# Shaping an antibody against archaeal elongation factor 1-beta

Our starting design is an antibody Fv modelled around a protruding loop of its target, archaeal elongation factor 1-beta. All structures and binding effects here are computed, and experiments would be needed to confirm them.

Target sequence: MELNLAVNMRIMPEGVETDLNEIKEKLNGIVEKYGKVNSADAKPIAFGLKALEVVVLLNDKKGGTDEIQAEISKIFGVGEVDVTGMTLI

Starting design: VH: QVQLVQSGAEVKKPGSSVKVSCKASGYFVNKYYLSWVRQAPGQGLEWIGGIIEKSGKTNYNAKFQGRVTITVDKSTTTAYMELSSLRSEDTAVYFCARVYFTEDGGPHVVWGQGTTVTVSS VL: DIQMTQSPSSLSASVGDRVTITCKASQSISNNLAWYQQKPGKAPKFLIYAASSRASGVPDRFSGSGSGTDFTLTISSLQPEDFATYFCQQYDDSPVTFGQGTKLEIK

Numbering runs sequentially along each chain. Antibody residues are marked VH or VL; unmarked residues belong to the target.

The target's Phe47 sits between the antibody chains, surrounded by residues including VH Trp47, VH Trp111, VL Tyr91 and VL Val96. VL also lies against the target strand from Lys43 to Ala46. VH reaches across Arg10 and Met12 and forms salt bridges with Glu14 and Glu80.

## 1. VH Val99 to Phe

VH Val99 rests against the target's Leu49. What happens when it becomes a larger, aromatic Phe?

Result: The mutant ranks about the same, so the start remains our working design. The ring meets Ile45 and Ala46 instead, while VH Val37 and VH Trp111 lose Phe47 and VH Pro107 loses Ile45. Gains and losses may cancel.

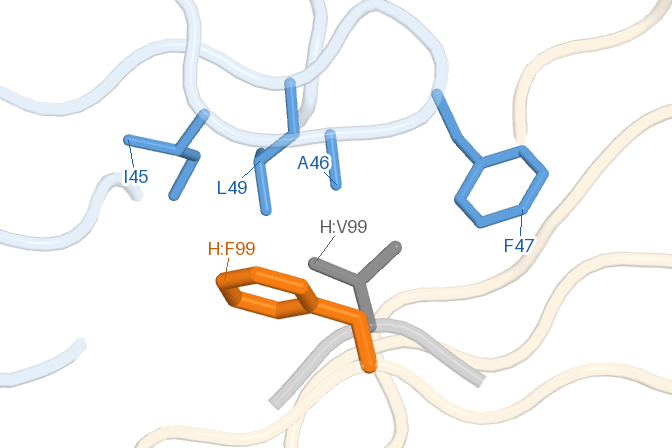
VH Val99 to Phe, with the old side chain gray, the new one orange, and target Ile45, Ala46, Phe47 and Leu49 blue. In every panel, a dashed line is a polar contact in that particular model; some don't hold up in repeat predictions, and the text doesn't count them.

## 2. VH Phe101 to Gln

VH Phe101 covers the target's Arg10, Met12 and Ile45. How does a polar Gln fare here?

Result: It is predicted to bind more weakly and is dropped. Gln only grazes Arg10 and Asp82, so in this setting it probably fails to replace the ring's hydrophobic packing.

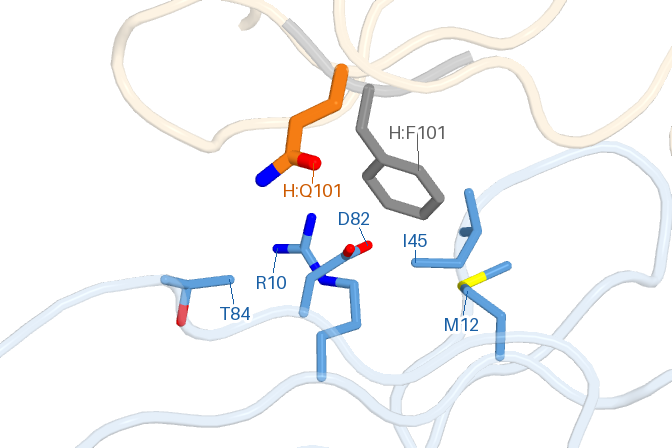
VH Phe101 to Gln beside target Arg10, Met12, Ile45 and Asp82.

## 3. VH Ser55 to Asp, VL Asn31 to Tyr, VL Val96 to Ala

VH Ser55 brushes Glu14, VL Asn31 brushes Pro44, and VL Val96 lines the pocket around Phe47. What do a new charge, a new ring and a shorter side chain do together?

Result: The mutant is far less likely to bind, by the model, and we keep the working design. No reliable bound arrangement emerges. A gap beside Phe47 or repulsion from Glu14 could contribute, but there are no contacts to check.

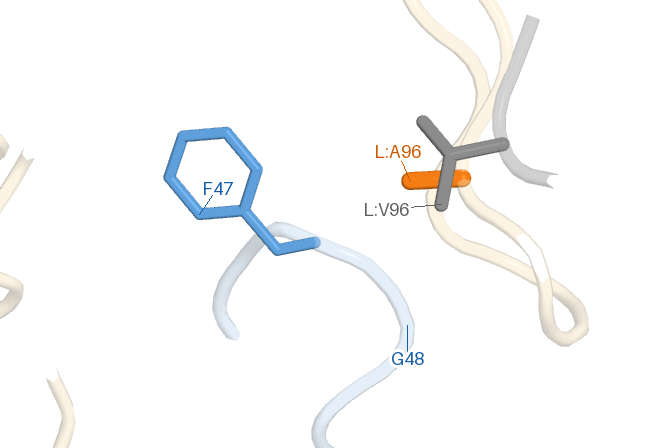
VL Val96 to Ala with target Phe47 and Gly48.

## 4. VH Tyr32 to Leu, VH Tyr100 to Gly, VL Tyr91 to Phe

VH Tyr32 touches Met12, while VH Tyr100 has no lasting target contact. VL Tyr91 lies along Pro44 to Gly48 and hydrogen-bonds to the Ile45 backbone. What follows from replacing all three tyrosines?

Result: These edits are expected to enhance affinity, and all enter the working design. VL Phe91 keeps the packing without the hydrogen bond, VH Leu32 meets Leu49, and VH Gly100 stays unengaged. VH Lys54 switches its salt bridge from Glu80 to Glu14, and VH Lys57 moves from Glu14 to Glu17. This mutant alone cannot tell us which edit helps.

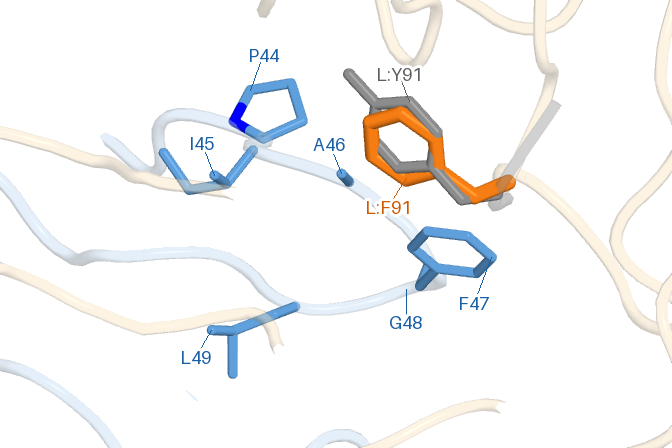
VL Tyr91 to Phe along target Pro44 to Leu49.

## 5. VH Phe101 to Trp, VL Ala50 to Leu, VL Phe91 to Ile

VH Phe101 now touches Arg10 and Met12. VL Ala50 sits against Lys43 and Pro44, sharing a backbone hydrogen bond with the latter, and VL Phe91 spans Pro44 to Gly48. How do different hydrophobic shapes compare?

Result: They rank far worse and are discarded. VH Trp101 adds Ile45, but VL Leu50 loses the backbone bond and VL Ile91 no longer reaches Phe47 or Gly48. The salt bridge from VH Lys57 to Glu17 also goes. A looser fit along the strand and loop is a plausible cause.

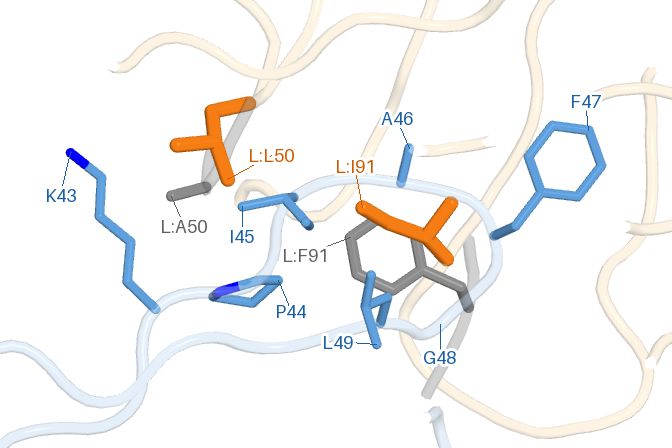
VL Phe91 to Ile and VL Ala50 to Leu along target Lys43 to Leu49.

## 6. VH Val99 to Ile, VH Pro107 to Leu, VH Val109 to Glu

VH Val99 contacts Ile45, Ala46, Phe47 and Leu49. VH Pro107 touches Ile45, and VH Val109 skims Ala46 and Phe47. How does this patch respond to more bulk and a charge?

Result: The combination is predicted to weaken binding, so the working design stands. VH Ile99 keeps only Ala46 and Leu49, VH Leu107 retains Ile45, and VH Glu109 presses against Phe47. Stripping water from a carboxylate beside that ring may be costly, though the edits are not separated.

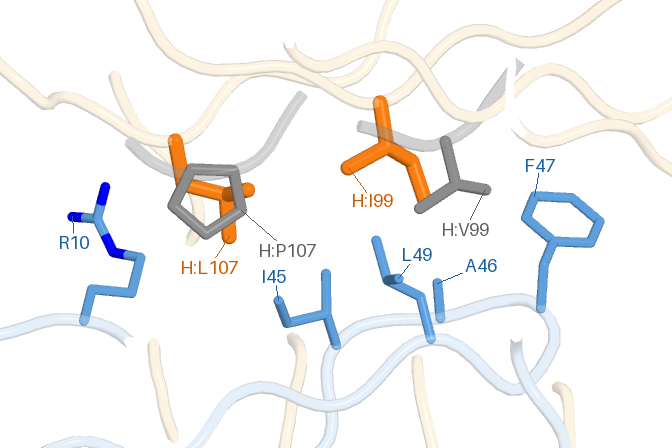
VH Val99 to Ile and VH Pro107 to Leu near target Ile45, Ala46, Phe47 and Leu49.

## 7. VH Phe101 to Gln

In the current working design, VH Phe101 touches Arg10 and Met12. What does Gln do in this background?

Result: This time it is predicted to bind more tightly, and we carry it forward. Gln keeps contact with Met12. The ring had already lost Ile45, so replacing it may cost less than in mutant 2, although the contacts do not explain an actual gain. An edit's effect can reverse when its surroundings change.

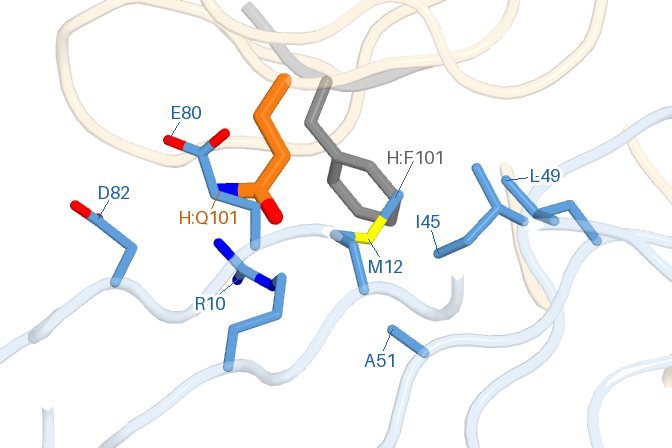
VH Phe101 to Gln among target Arg10, Met12, Ile45, Glu80 and Asp82.

## 8. VH Ala97 to Val, VH Gln101 to Tyr, VL Ser53 to Gln

VH Ala97 borders Phe47, VH Gln101 touches Met12, and VL Ser53 hydrogen-bonds to Lys43. What if all three grow?

Result: The mutant ranks worse and is set aside. VH Val97 and VH Tyr101 keep their partners, but VL Gln53 loses the hydrogen bond, and other contacts with Arg10, Glu17 and Ala46 disappear. The added bulk may nudge the interface out of register.

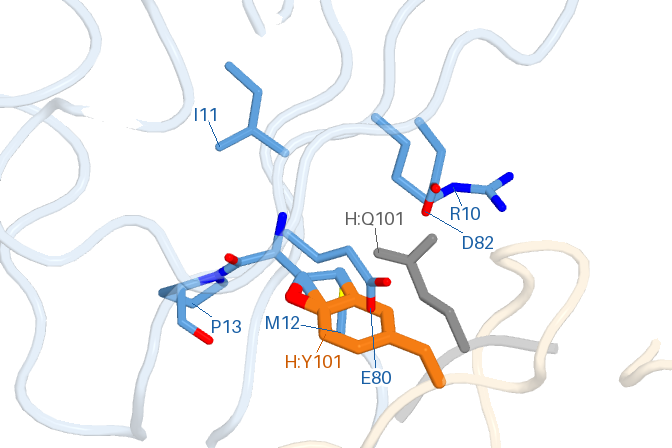
VH Gln101 to Tyr near target Arg10, Met12, Glu80 and Asp82.

## 9. VH Val99 to Trp, VL Ala50 to Gln, VL Gln89 to Ile

VH Val99 sits among Ile45, Ala46, Phe47 and Leu49. VL Ala50 meets Lys43 and bonds to the Pro44 backbone, while VL Gln89 touches Phe47 and hydrogen-bonds to its backbone. What would you expect from replacing them?

Result: The edits are expected to reduce affinity sharply, and none is kept. The model cannot place this mutant with confidence. Crowding by Trp is one possibility, and an Ile side chain cannot supply the hydrogen bond, but both explanations are conjecture.

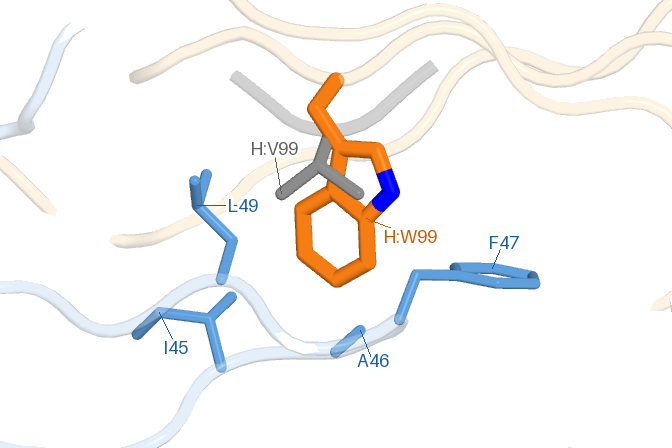
VH Val99 to Trp, laid onto the earlier design's pose, with target Ile45, Ala46, Phe47 and Leu49.

## 10. VH Val29 to Ser, VH Leu32 to Tyr, VH Gly105 to Tyr

VH Val29 and VH Leu32 make glancing contact with Glu80 and Glu14, respectively. The backbone of VH Gly105 hydrogen-bonds to Arg10. Where do three hydroxyl-bearing side chains take us?

Result: Together they are predicted to strengthen binding, and this becomes the working design. VH Tyr32 lies against Met12 and hydrogen-bonds to Glu80, while VH Ser29 and VH Tyr105 have no persistent target partner. VH Gln101 now bonds to Arg10, and VH Ile52 gains Val16 and Glu17. These additions may outweigh the lost backbone bond, but no single edit can claim the gain.

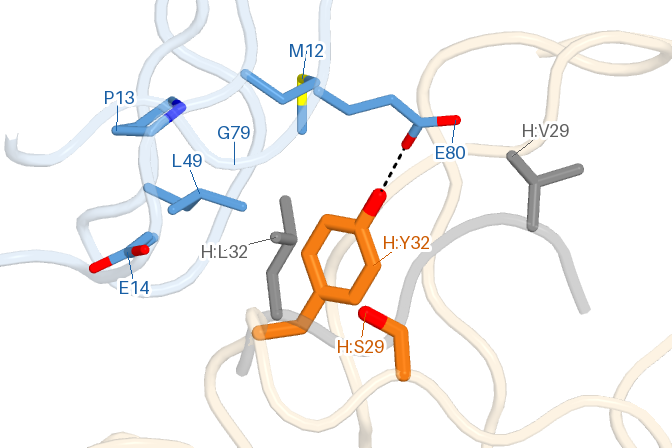
VH Leu32 to Tyr and VH Val29 to Ser near target Met12, Glu14, Gly79 and Glu80.

## 11. VH Asn59 to Tyr, VL Tyr49 to Pro, VL Phe91 to Glu

VH Asn59 hydrogen-bonds to Glu17, VL Tyr49 covers Lys43 and Ile45, and VL Phe91 runs along Pro44 to Gly48. What comes of adding a ring to VH and removing two from VL?

Result: By the model, the mutant is much less likely to bind, and it is left behind. VH Tyr59 bonds to Glu17 and the Val16 backbone, and VL Glu91 bonds to the backbone from Ala46 to Gly48. Yet VL Glu91 loses Pro44 and Ile45, and VL Pro49 scarcely reaches Ile45. Lost packing and a partly buried charge probably cost more than the new hydrogen bonds return.

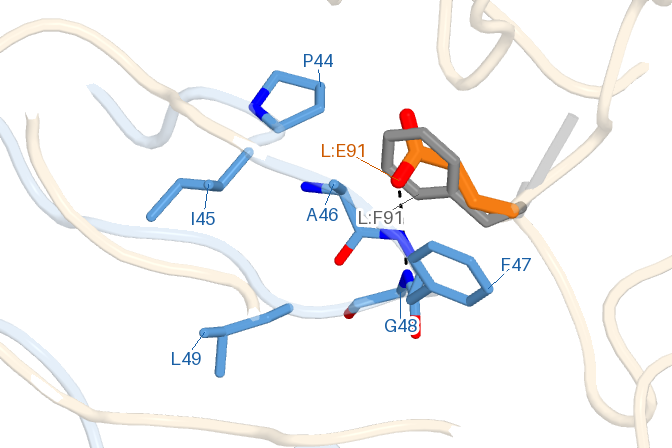
VL Phe91 to Glu beside target Pro44 to Leu49.

## 12. VH Tyr33 to Ile, VH Val99 to Ile, VH Pro107 to Leu

VH Tyr33 touches Val16 and Phe47; VH Val99 touches Ile45, Ala46 and Leu49; VH Pro107 touches Arg10 and Ile45. How do these branched replacements perform?

Result: The mutant is predicted to bind more weakly, leaving the working design unchanged. VH Ile33 trades Phe47 for Leu49, and VH Ile99 trades Ile45 for Phe47. VH Leu107 gains Met12, while VH Gln101 loses both Met12 and its bond to Arg10, perhaps through displacement. Mutant 6 shares two of these edits, which casts suspicion on them without isolating either.

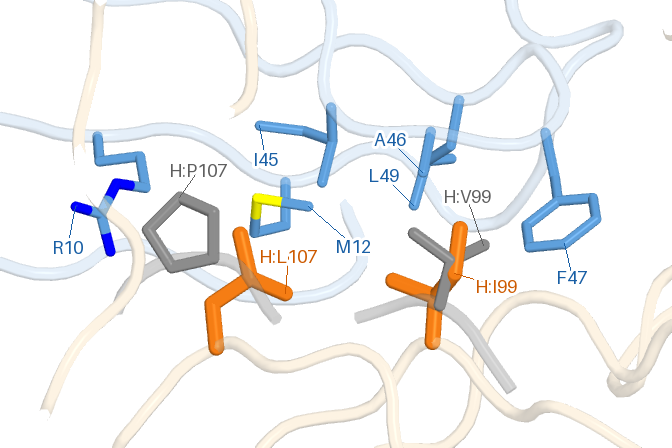
VH Val99 to Ile and VH Pro107 to Leu with target Arg10, Met12, Ile45 and Phe47.

## 13. VL Phe91 to Tyr

VL Phe91 contacts the whole stretch from Pro44 to Gly48. What does restoring just its hydroxyl do?

Result: The mutant ranks far worse, so Phe stays. Tyr keeps the packing and regains the bond to the Ile45 backbone, but VL Ala50 loses its backbone bond with Pro44. Accommodating the hydroxyl may shift the strand. This isolated edit suggests that VL Phe91 contributed to the gain in mutant 4.

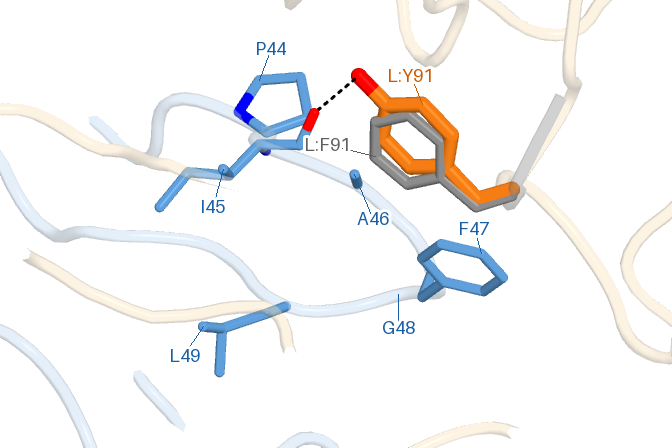
VL Phe91 to Tyr against target Pro44 to Leu49.

## 14. VH Glu103 to Asp

VH Glu103 only just reaches the target's Asp82. What happens if we shorten it and keep the charge?

Result: Predicted binding is essentially unchanged, and the edit is not adopted. Asp has no stable target contact, suggesting that little was at stake.

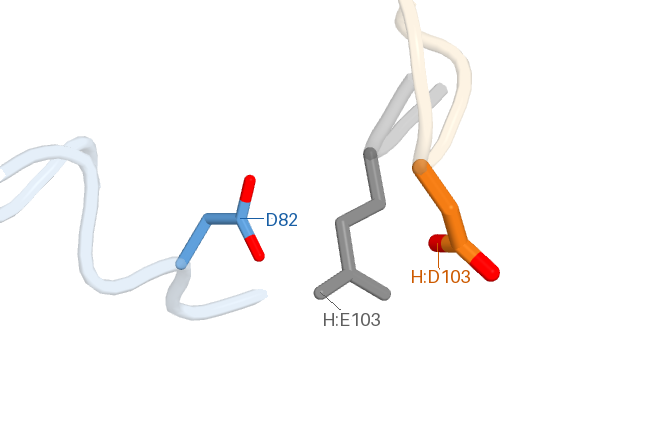
VH Glu103 to Asp near target Asp82.

## 15. VH Tyr32 to Phe

VH Tyr32 rests on Met12 and hydrogen-bonds to Glu80. What is the effect of removing its hydroxyl?

Result: The mutant ranks about level with the working design, which keeps Tyr. Phe contacts Met12, Pro13, Leu49 and Glu80, so broader packing may offset the missing bond.

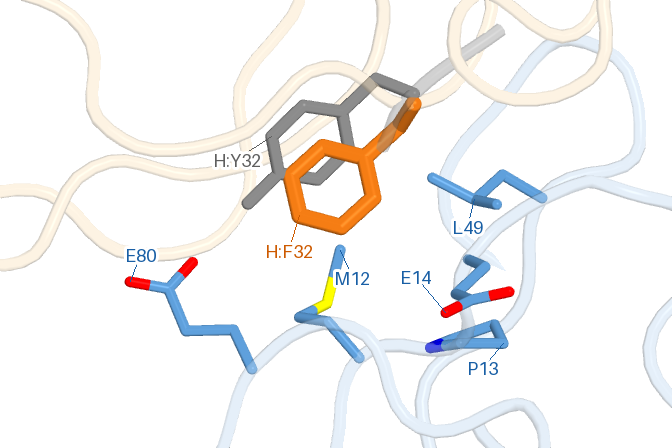
VH Tyr32 to Phe with target Met12, Pro13, Leu49 and Glu80.

## What this target wants from a binder

The best design is mutant 10, which ranks far better than the start and has a confidently predicted interface. It carries VH Val29 to Ser, VH Tyr100 to Gly, VH Phe101 to Gln, VH Gly105 to Tyr and VL Tyr91 to Phe. VH position 32 is back to its original Tyr.

Final design: VH: QVQLVQSGAEVKKPGSSVKVSCKASGYFSNKYYLSWVRQAPGQGLEWIGGIIEKSGKTNYNAKFQGRVTITVDKSTTTAYMELSSLRSEDTAVYFCARVGQTEDYGPHVVWGQGTTVTVSS VL: DIQMTQSPSSLSASVGDRVTITCKASQSISNNLAWYQQKPGKAPKFLIYAASSRASGVPDRFSGSGSGTDFTLTISSLQPEDFATYFCQQFDDSPVTFGQGTKLEIK

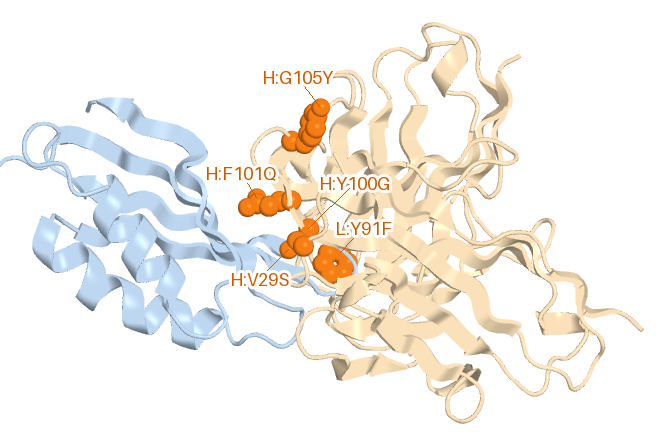
The whole final complex, with the target pale blue, the binder pale orange and side chains that differ from the start as orange spheres.

The predictions favor a snug, largely hydrophobic pocket for the target's Phe47. Its walls combine rings, such as VH Tyr33, VH Trp47 and VH Trp111, with the small VH Ala97 and VL Val96, while VL Gln89 hydrogen-bonds to the target backbone. Along the adjoining strand, the clearest preference is for Phe over Tyr at VL 91. The favored design also retains aromatic VL Tyr49, small VL Ala50 and VL Ser53, and compact VH Val99 and VH Pro107, although Phe is tolerated at VH 99.

Around the target's Met12, the model accepts Tyr or Phe at VH 32. It favors Gln at VH 101 only once other edits are in place, and that side chain ends up bonding to Arg10 and Asp82. The acidic Glu14 and Glu17 pair with VH Lys54 and VH Lys57.

The predictions discourage acidic side chains beside Phe47, a thinner pocket lining and extra bulk at VL 50, though these warnings come from combined edits. They also caution against adding a hydrogen bond at the expense of the close fit along Pro44 to Gly48.